Designing a nanobody against an oyster CDC23 homolog

A surface that mixes greasy and charged side chains poses a chemical problem: a binder must cover the nonpolar parts without stripping water from polar groups it cannot pair. Here that surface is a largely helical site on cell division cycle protein 23 homolog isoform X2 from oysters (Ostreidae), and the sequence may represent a single domain.

Target sequence: MKHFFLGHIYLELQLNEEGLKIYQHLMDKGFVKSSFIVSQVAMAYNNMREVYMTVNAFTELTKMDPNRLENMDYFSNTLYIKEMRADLAHLAHRCCDIDKYREETCVVIGKCE

Starting nanobody: QVQLVETGGGLVQTGGSLRLSCKASGRTDRIAASGWFRQAPGKERDFVAKIRNPSGSTTYADSVKGRFTISRDNASNMVYLLMNNLKPEDTAVYYCAARTGFFGPLREESDYDYWGQGTQVTVSS

Predicted structure:
């Protein structure tokens, strides 16, 4: 539990590698992977500009939490930079189906242009 | 896509030492953990050791703790397995493995995405 909050605090301070180390410690102690932890890992890789690891983490996140819109704008930016057009269009369609008026959805749609 | 190539296997006497090397190439920036497995004739592929990125945290099978050391050189994309005090029961084909996903205990063969061709280690009496 203390390590959960410490990992979150590190990422809020943009100490991305330290946050990843905390979450690896949790995995080694047998803590169950959650959508929150997966989202923090995705954001940490995103902040480190580790593009492929970012896509992998966000892809897992959307499987775990199919109705999630939080941080999908960051995911869309990564897909845009890598020119993964089919994946970006799919993400835009999913976000629209969830809530077409959310800010994240609007950003994702804008990336498809 | 990640390619893994093991080297360093061979024949060694009981009590001897070997160092296995695993060279990773391709999209190595995607590797979140590396591991060594081994398979004796007629047996399943068994976990030996793993090392995580970025923490460097290591995990060993009980049968090799204190005798084997896994290490990684990220600059060269190399993973090593130093095997000391070798025993005849350590005789096996040793495989290097890589995992791109961040999560999980990574102790099972199915947890790893990429595999090398294997290198034979034979420990004589």
């Amino acid at each position: 539990m203390k390590h959960f909050f410490l990992g979150h605090i590190y990422l809020e301070l943009q100490l991305n590698e330290e946050g990843l180390k905390i979450y690896q410690h949790l995995m080694d102690k047998g803590f169950v992977k959650s959508s929150f932890i997966v989202s923090q890992v995705a954001m940490a890789y995103n902040n480190m500009r580790e593009v492929y690891m970012t896509v992998n983490a966000f892809t897992e996140l959307t499987k775990m939490d199919p109705n999630r819109l939080e941080n999908m704008d960051y995911f869309s930016n990564t897909l845009y930079i890598k020119e993964m057009r089919a994946d970006l269009a799919h993400l835009a369609h999913r976000c629209c189906d969830i809530d077409k008026y959310r800010e994240e959805t609007c950003v994702v749609i804008g990336k498809c242009e | 896509q990640v390619q893994l190539v093991e080297t360093g296997g061979g024949l060694v006497q009981t009590g001897g030492s070997l160092r296995l090397s695993c060279k990773a190439s391709g999209r190595t920036d995607r590797i979140a953990a590396s591991g060594w497995f081994r398979q004796a004739p007629g047996k399943e592929r068994d976990f030996v050791a793993k090392i995580r990125n970025p923490s460097g945290s290591t995990t060993y099978a009980d049968s090799v703790k204190g005798r084997f050391t896994i290490s990684r050189d990220n600059a060269s994309n190399m993973v090593y397995l130093l095997m000391n005090n070798l025993k005849p029961e350590d005789t096996a084909v040793y495989y290097c493995a890589a995992r791109t996903g961040f999560f999980g205990p990574l102790r099972e063969e199915s947890d790893y995405d990429y595999w090398g061709q294997g290198t034979q280690v034979t420990v004589s009496s």

Every structure and binding outcome here is a computed prediction, and none comes from an experiment. Numbering runs sequentially along each chain, without an antibody numbering scheme.

At the start, the binder's Lys50 and Arg52 in CDR2 form salt bridges with target Asp28, while its Phe102 and Phe103 in CDR3 lie against a nonpolar patch around target Val41. Each variant edits the running best, initially this design, and is compared with it.

With S57R installed, the nanobody is predicted to be an inferior binder. Ser57 in CDR2 hydrogen-bonds to target Asp28. Arginine might seem a natural partner for that acid, but the variant yields no reliable bound arrangement, so no contacts are available to explain the loss.

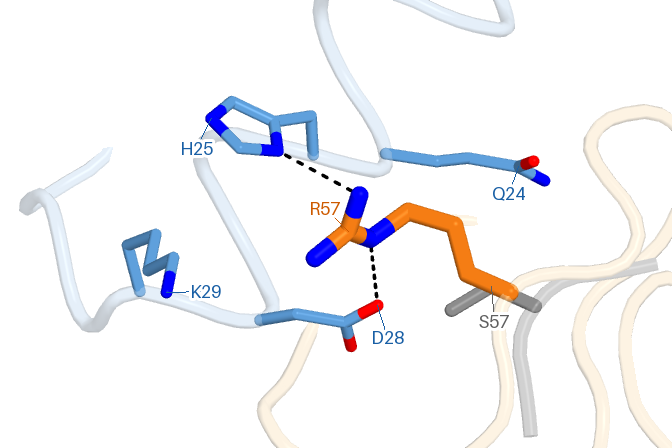
S57R near target Gln24, His25, Asp28 and Lys29, with the old side chain gray, the new one orange and target residues blue. Only one of the repeated predictions is pictured each time, with dashes for its possible hydrogen bonds; the text counts only contacts that most of the models share.

Relative to the running best, D29E gives an equivalent binder in the prediction. Asp29 in CDR1 only grazes target Tyr52 and Met53, and the longer glutamate holds no lasting contact, so little seems to be at stake.

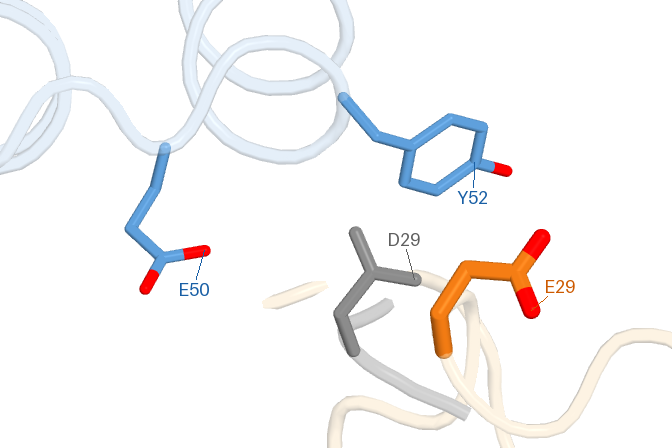
D29E beside target Glu50 and Tyr52.

Introducing N53W+P54I into CDR2 leaves predicted affinity about unchanged. Asn53 makes a backbone hydrogen bond to target Gln24, which Trp53 merely brushes. Ile54 takes up such a bond and extends proline's contact with target Leu20 to Lys21 and Gln24. Gain and loss may cancel.

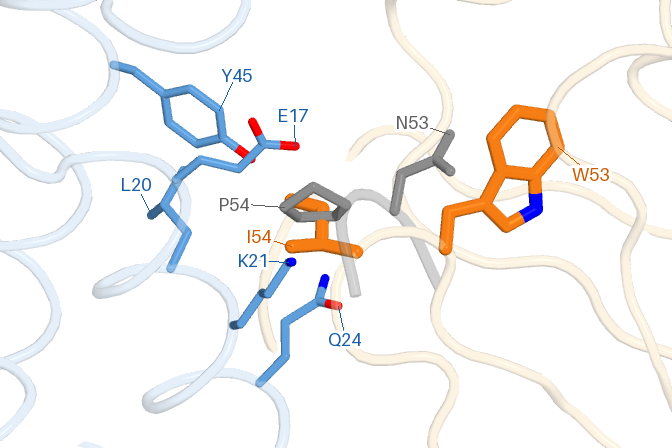
N53W+P54I with target Leu20, Lys21, Gln24 and Tyr45.

For the N53Y+P54A variant, the computed strength of binding shrinks. The original pair touches target Gln24 and Leu20, but the new pair cannot be placed with confidence. Alanine offers less surface and rigidity than proline, yet neither edit can be blamed alone.

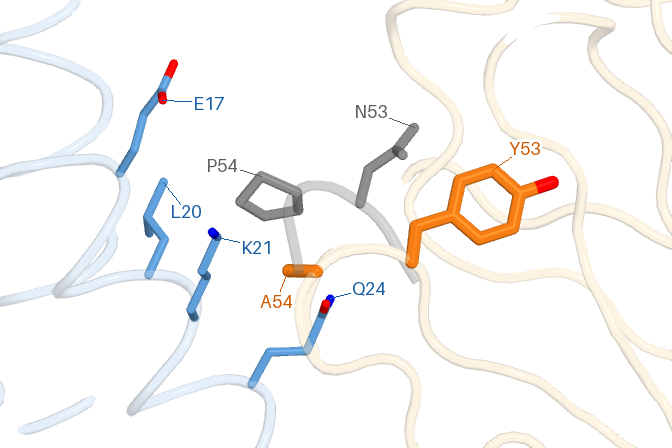
N53Y+P54A with target Glu17, Leu20, Lys21 and Gln24.

With P54H installed, the model predicts a superior binder. Where proline touches only target Leu20, histidine also lies against Lys21 and Gln24, hydrogen-bonds to Glu17 and Tyr45, and makes a backbone hydrogen bond to Gln24. Binder Ser55 loses its own bond to Gln24, but the wider reach of the ring plausibly outweighs this. The edit is carried forward.

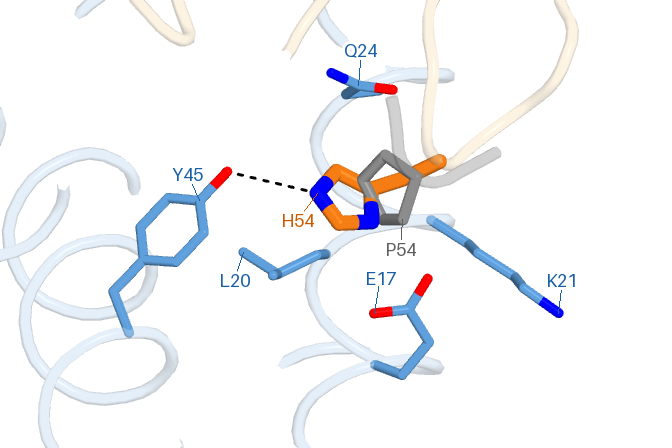
P54H among target Glu17, Leu20, Lys21, Gln24 and Tyr45.

Relative to the running best, S57T+F103L makes a better predicted binder. Position 57 trades its hydrogen bond to target Asp28 for packing against Lys21. Position 103 leaves target Met27, Lys33, Val38 and Val41 for Val32 and Glu60. Elsewhere, binder His54 comes to rest on target Tyr45 and Glu50, and binder Asp29 is no longer close to the like charge of Glu50. The interface appears to resettle, and the credit cannot be divided. Both edits are kept.

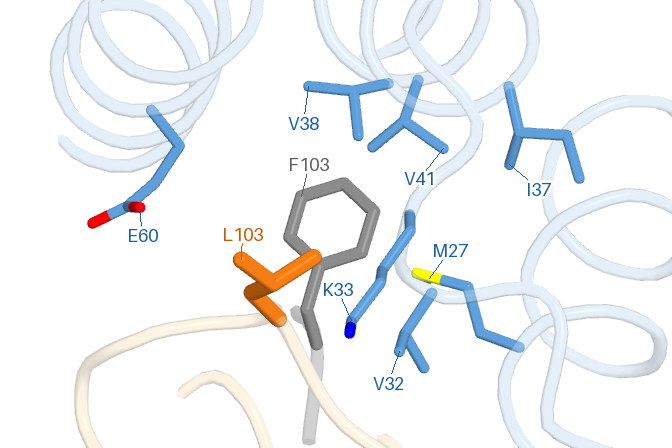
F103L with target Met27, Val32, Lys33, Val38, Val41 and Glu60.

Introducing N53I increases predicted affinity. By now binder Asn53 has no steady contact with the target, and isoleucine has none either, so contacts do not explain the gain. An effect on the shape of CDR2 is one possibility. Ile53 joins the running best.

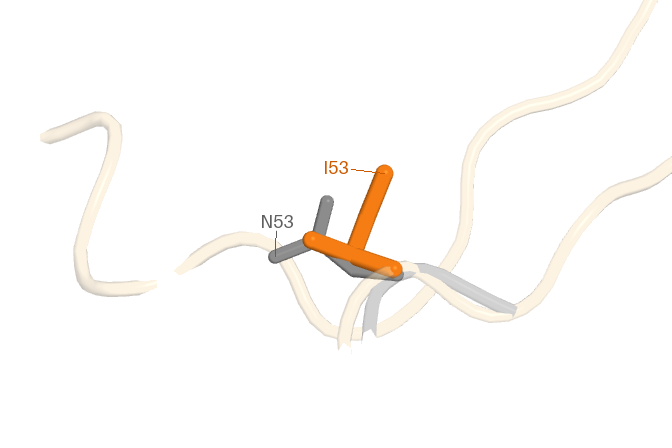
N53I, with no target residue near enough to be drawn.

For the R52T variant, modelled binding weakens. Threonine still touches target Gln24, but it is short and neutral, and arginine's salt bridge to Asp28 disappears. The binder's Ser55, which has regained its hydrogen bond to Gln24 in the running best, loses it, and Thr57 and Leu103 also lose contacts. Arginine may therefore help position its neighbors.

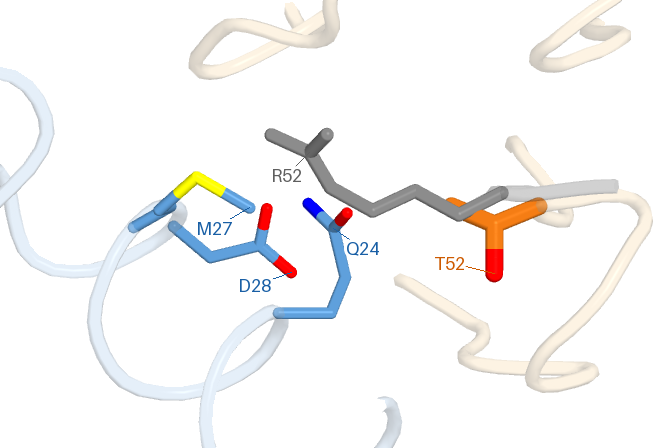
R52T facing target Gln24, Met27 and Asp28.

With H54I installed, the binder is expected to be about equivalent. His54 now packs against target Tyr45, Glu50 and Met53, and isoleucine keeps all three while adding Leu20. In this setting, filling the space seems to matter more than hydrogen bonding. Histidine stays.

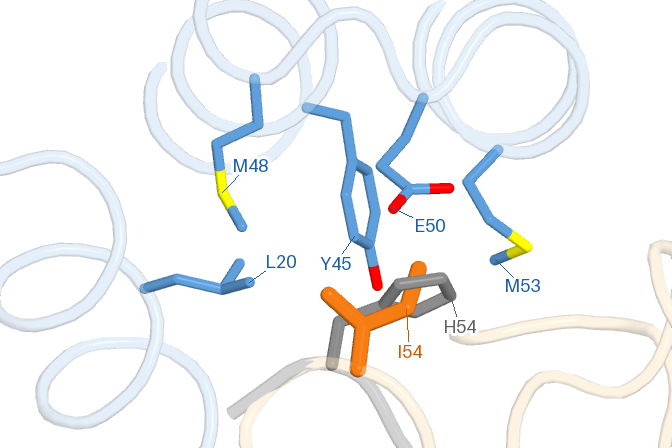
H54I among target Leu20, Tyr45, Glu50 and Met53.

Relative to the running best, S55Y makes a far poorer binder in the prediction. Ser55 in CDR2 sits against target Leu20 and Lys21 and hydrogen-bonds to Gln24. Tyrosine gives up all of this to touch and hydrogen-bond to Glu17. Binder Thr57 loses target Lys21, binder Thr59 loses a hydrogen bond to Asp28, and binder Phe102 loses Val38. The ring is probably too large for serine's place.

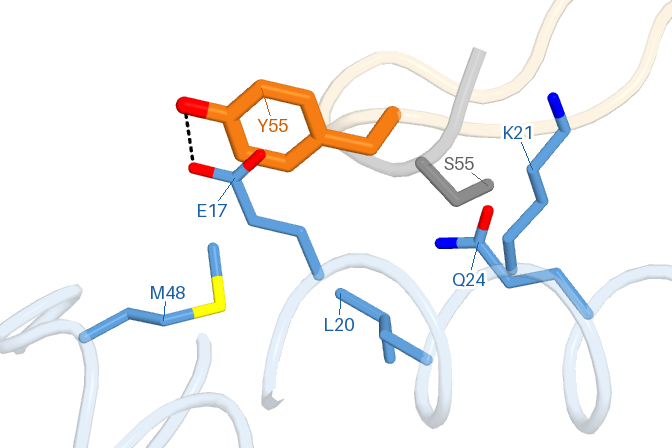
S55Y with target Glu17, Leu20, Lys21 and Gln24.

Introducing R52K sharply decreases predicted affinity. Lysine retains both the contact with target Gln24 and the salt bridge to Asp28, but binder Thr59 and Pro105 lose Asp28, and binder Thr57 loses target Lys21. Charge alone is apparently insufficient. Arginine's broad, flat guanidinium group may support an arrangement that neither lysine nor threonine can, though the size of this drop is hard to explain from contacts.

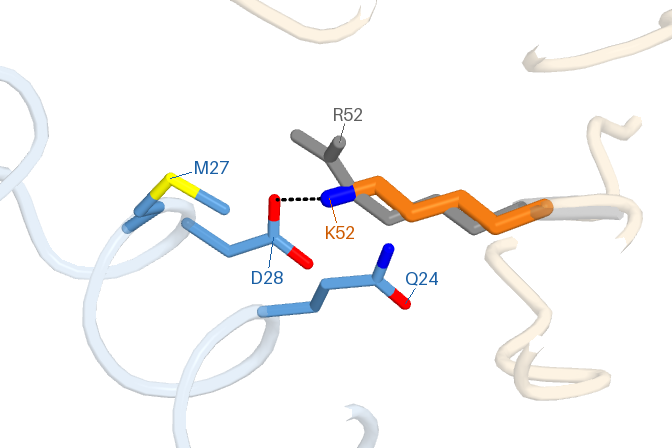
R52K facing target Gln24, Met27 and Asp28.

For the P105I variant, the computed strength of binding grows. Pro105 in CDR3 rests against target Asp28, whereas isoleucine reaches Gly30 in the adjoining loop, and binder Arg52 now packs against Asp28 as well as pairing with it. Glycine has no side chain, so a nonpolar group can approach its backbone closely, which may contribute. The edit is carried forward.

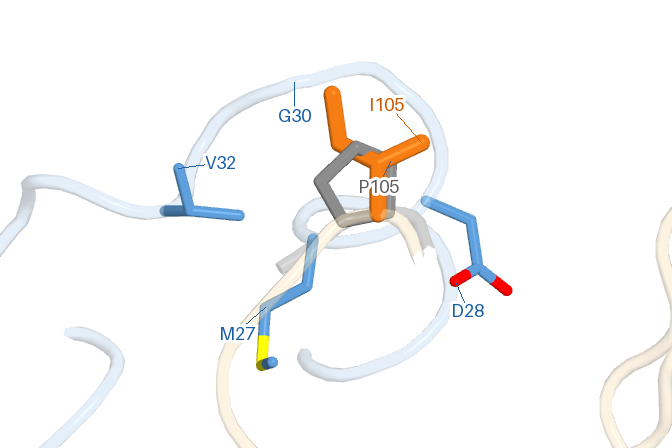
P105I near target Met27, Asp28, Gly30 and Val32.

With F102Y installed, the design is predicted to bind less well. Binder Phe102 now lies among target Met27, Val38, Val41, Tyr45, Asn56, Ala57 and Glu60, with a backbone hydrogen bond to Asn56. Tyrosine keeps most of this but loses Tyr45 and Glu60, although binder His54 gains a hydrogen bond to Tyr45. The added hydroxyl is probably costly to accommodate in so nonpolar a pocket.

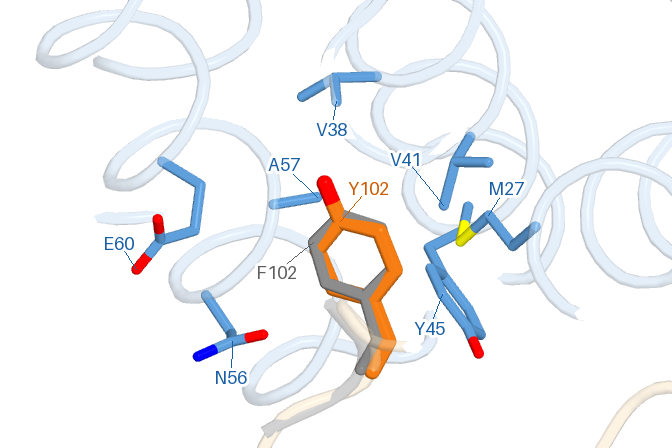
F102Y among target Met27, Val38, Val41, Tyr45, Asn56, Ala57 and Glu60.

Relative to the running best, S55L yields a poorer predicted binder. Leucine keeps serine's contacts with target Leu20 and Lys21 and adds Glu17, but its side chain cannot hydrogen-bond to Gln24. Binder Thr57 picks up a bond to Gln24, apparently without making up the loss. Together with tyrosine, this suggests that position 55 suits a small polar residue.

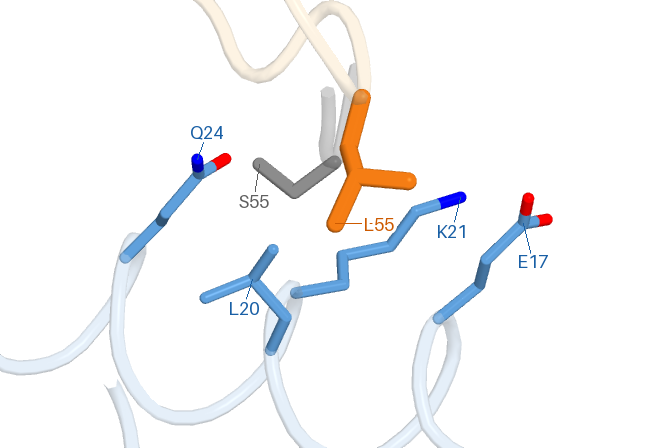
S55L with target Glu17, Leu20, Lys21 and Gln24.

Introducing D29E+I105L leaves modelled affinity roughly where it is. Binder Glu29, like aspartate, only skims target Tyr52 and Met53, while position 105 exchanges target Gly30 for Asp28 and Val32. Since D29E alone is neutral in the starting design, leucine is probably a fair substitute for isoleucine. Neither edit is kept.

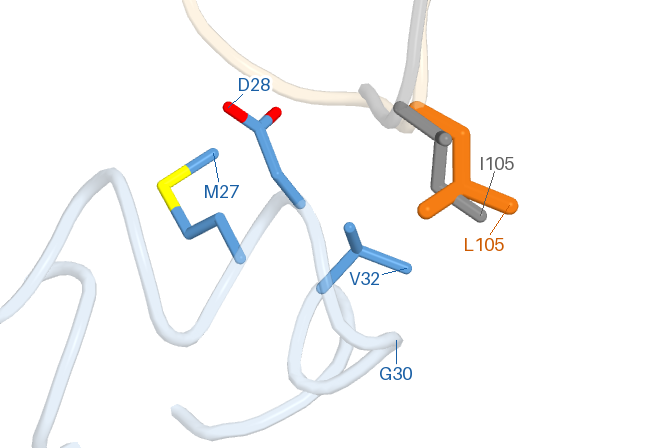
I105L near target Met27, Asp28, Gly30 and Val32.

For the A32F variant, predicted binding weakens. Ala32 in CDR1 touches only target Met53, while phenylalanine also reaches Tyr45, Tyr52 and Asn56. However, binder Phe102 loses its packing against Asn56. The new ring may crowd one that is already well placed, a reminder that added contacts need not help.

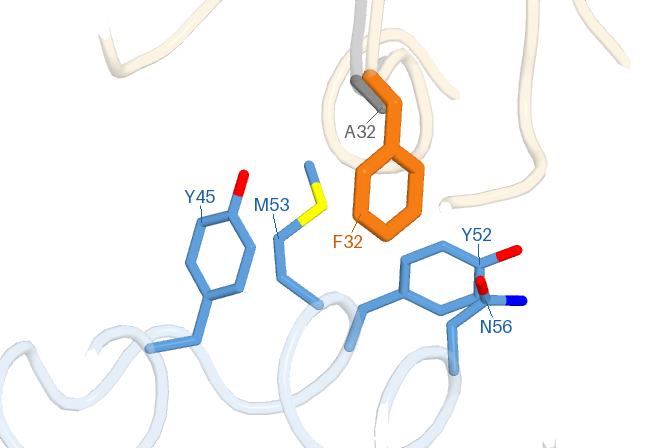
A32F with target Tyr45, Tyr52, Met53 and Asn56.

The best design overall carries N53I+P54H+S57T+F103L+P105I. It is predicted to bind far better than the start, with moderate confidence in the modelled interface.

Final nanobody: QVQLVETGGGLVQTGGSLRLSCKASGRTDRIAASGWFRQAPGKERDFVAKIRIHSGTTTYADSVKGRFTISRDNASNMVYLLMNNLKPEDTAVYYCAARTGFLGILREESDYDYWGQGTQVTVSS

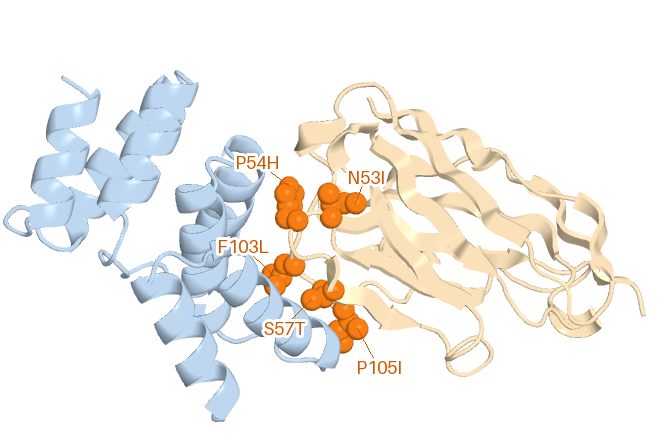
The final complex, with the target pale blue, the binder pale orange and side chains that differ from the start as orange spheres.

For this target, the predictions favor an interface carried by CDR2 and CDR3. Target Asp28 is met by binder Lys50 and Arg52, and position 52 calls for arginine specifically. Small, polar Ser55 pairs with target Gln24, and Phe102 fills the pocket around target Met27, Val38 and Val41. Histidine or isoleucine at binder position 54 covers target Tyr45 and Met53, and isoleucine, or probably leucine, at 105 meets the region of the target's Gly30 loop. Thr57 and Leu103 are favored as a pair, and Ile53 helps without steady contact. The predictions argue against lysine or threonine at 52, bulk at 55, arginine at 57, a hydroxyl on the ring at 102 and phenylalanine at 32.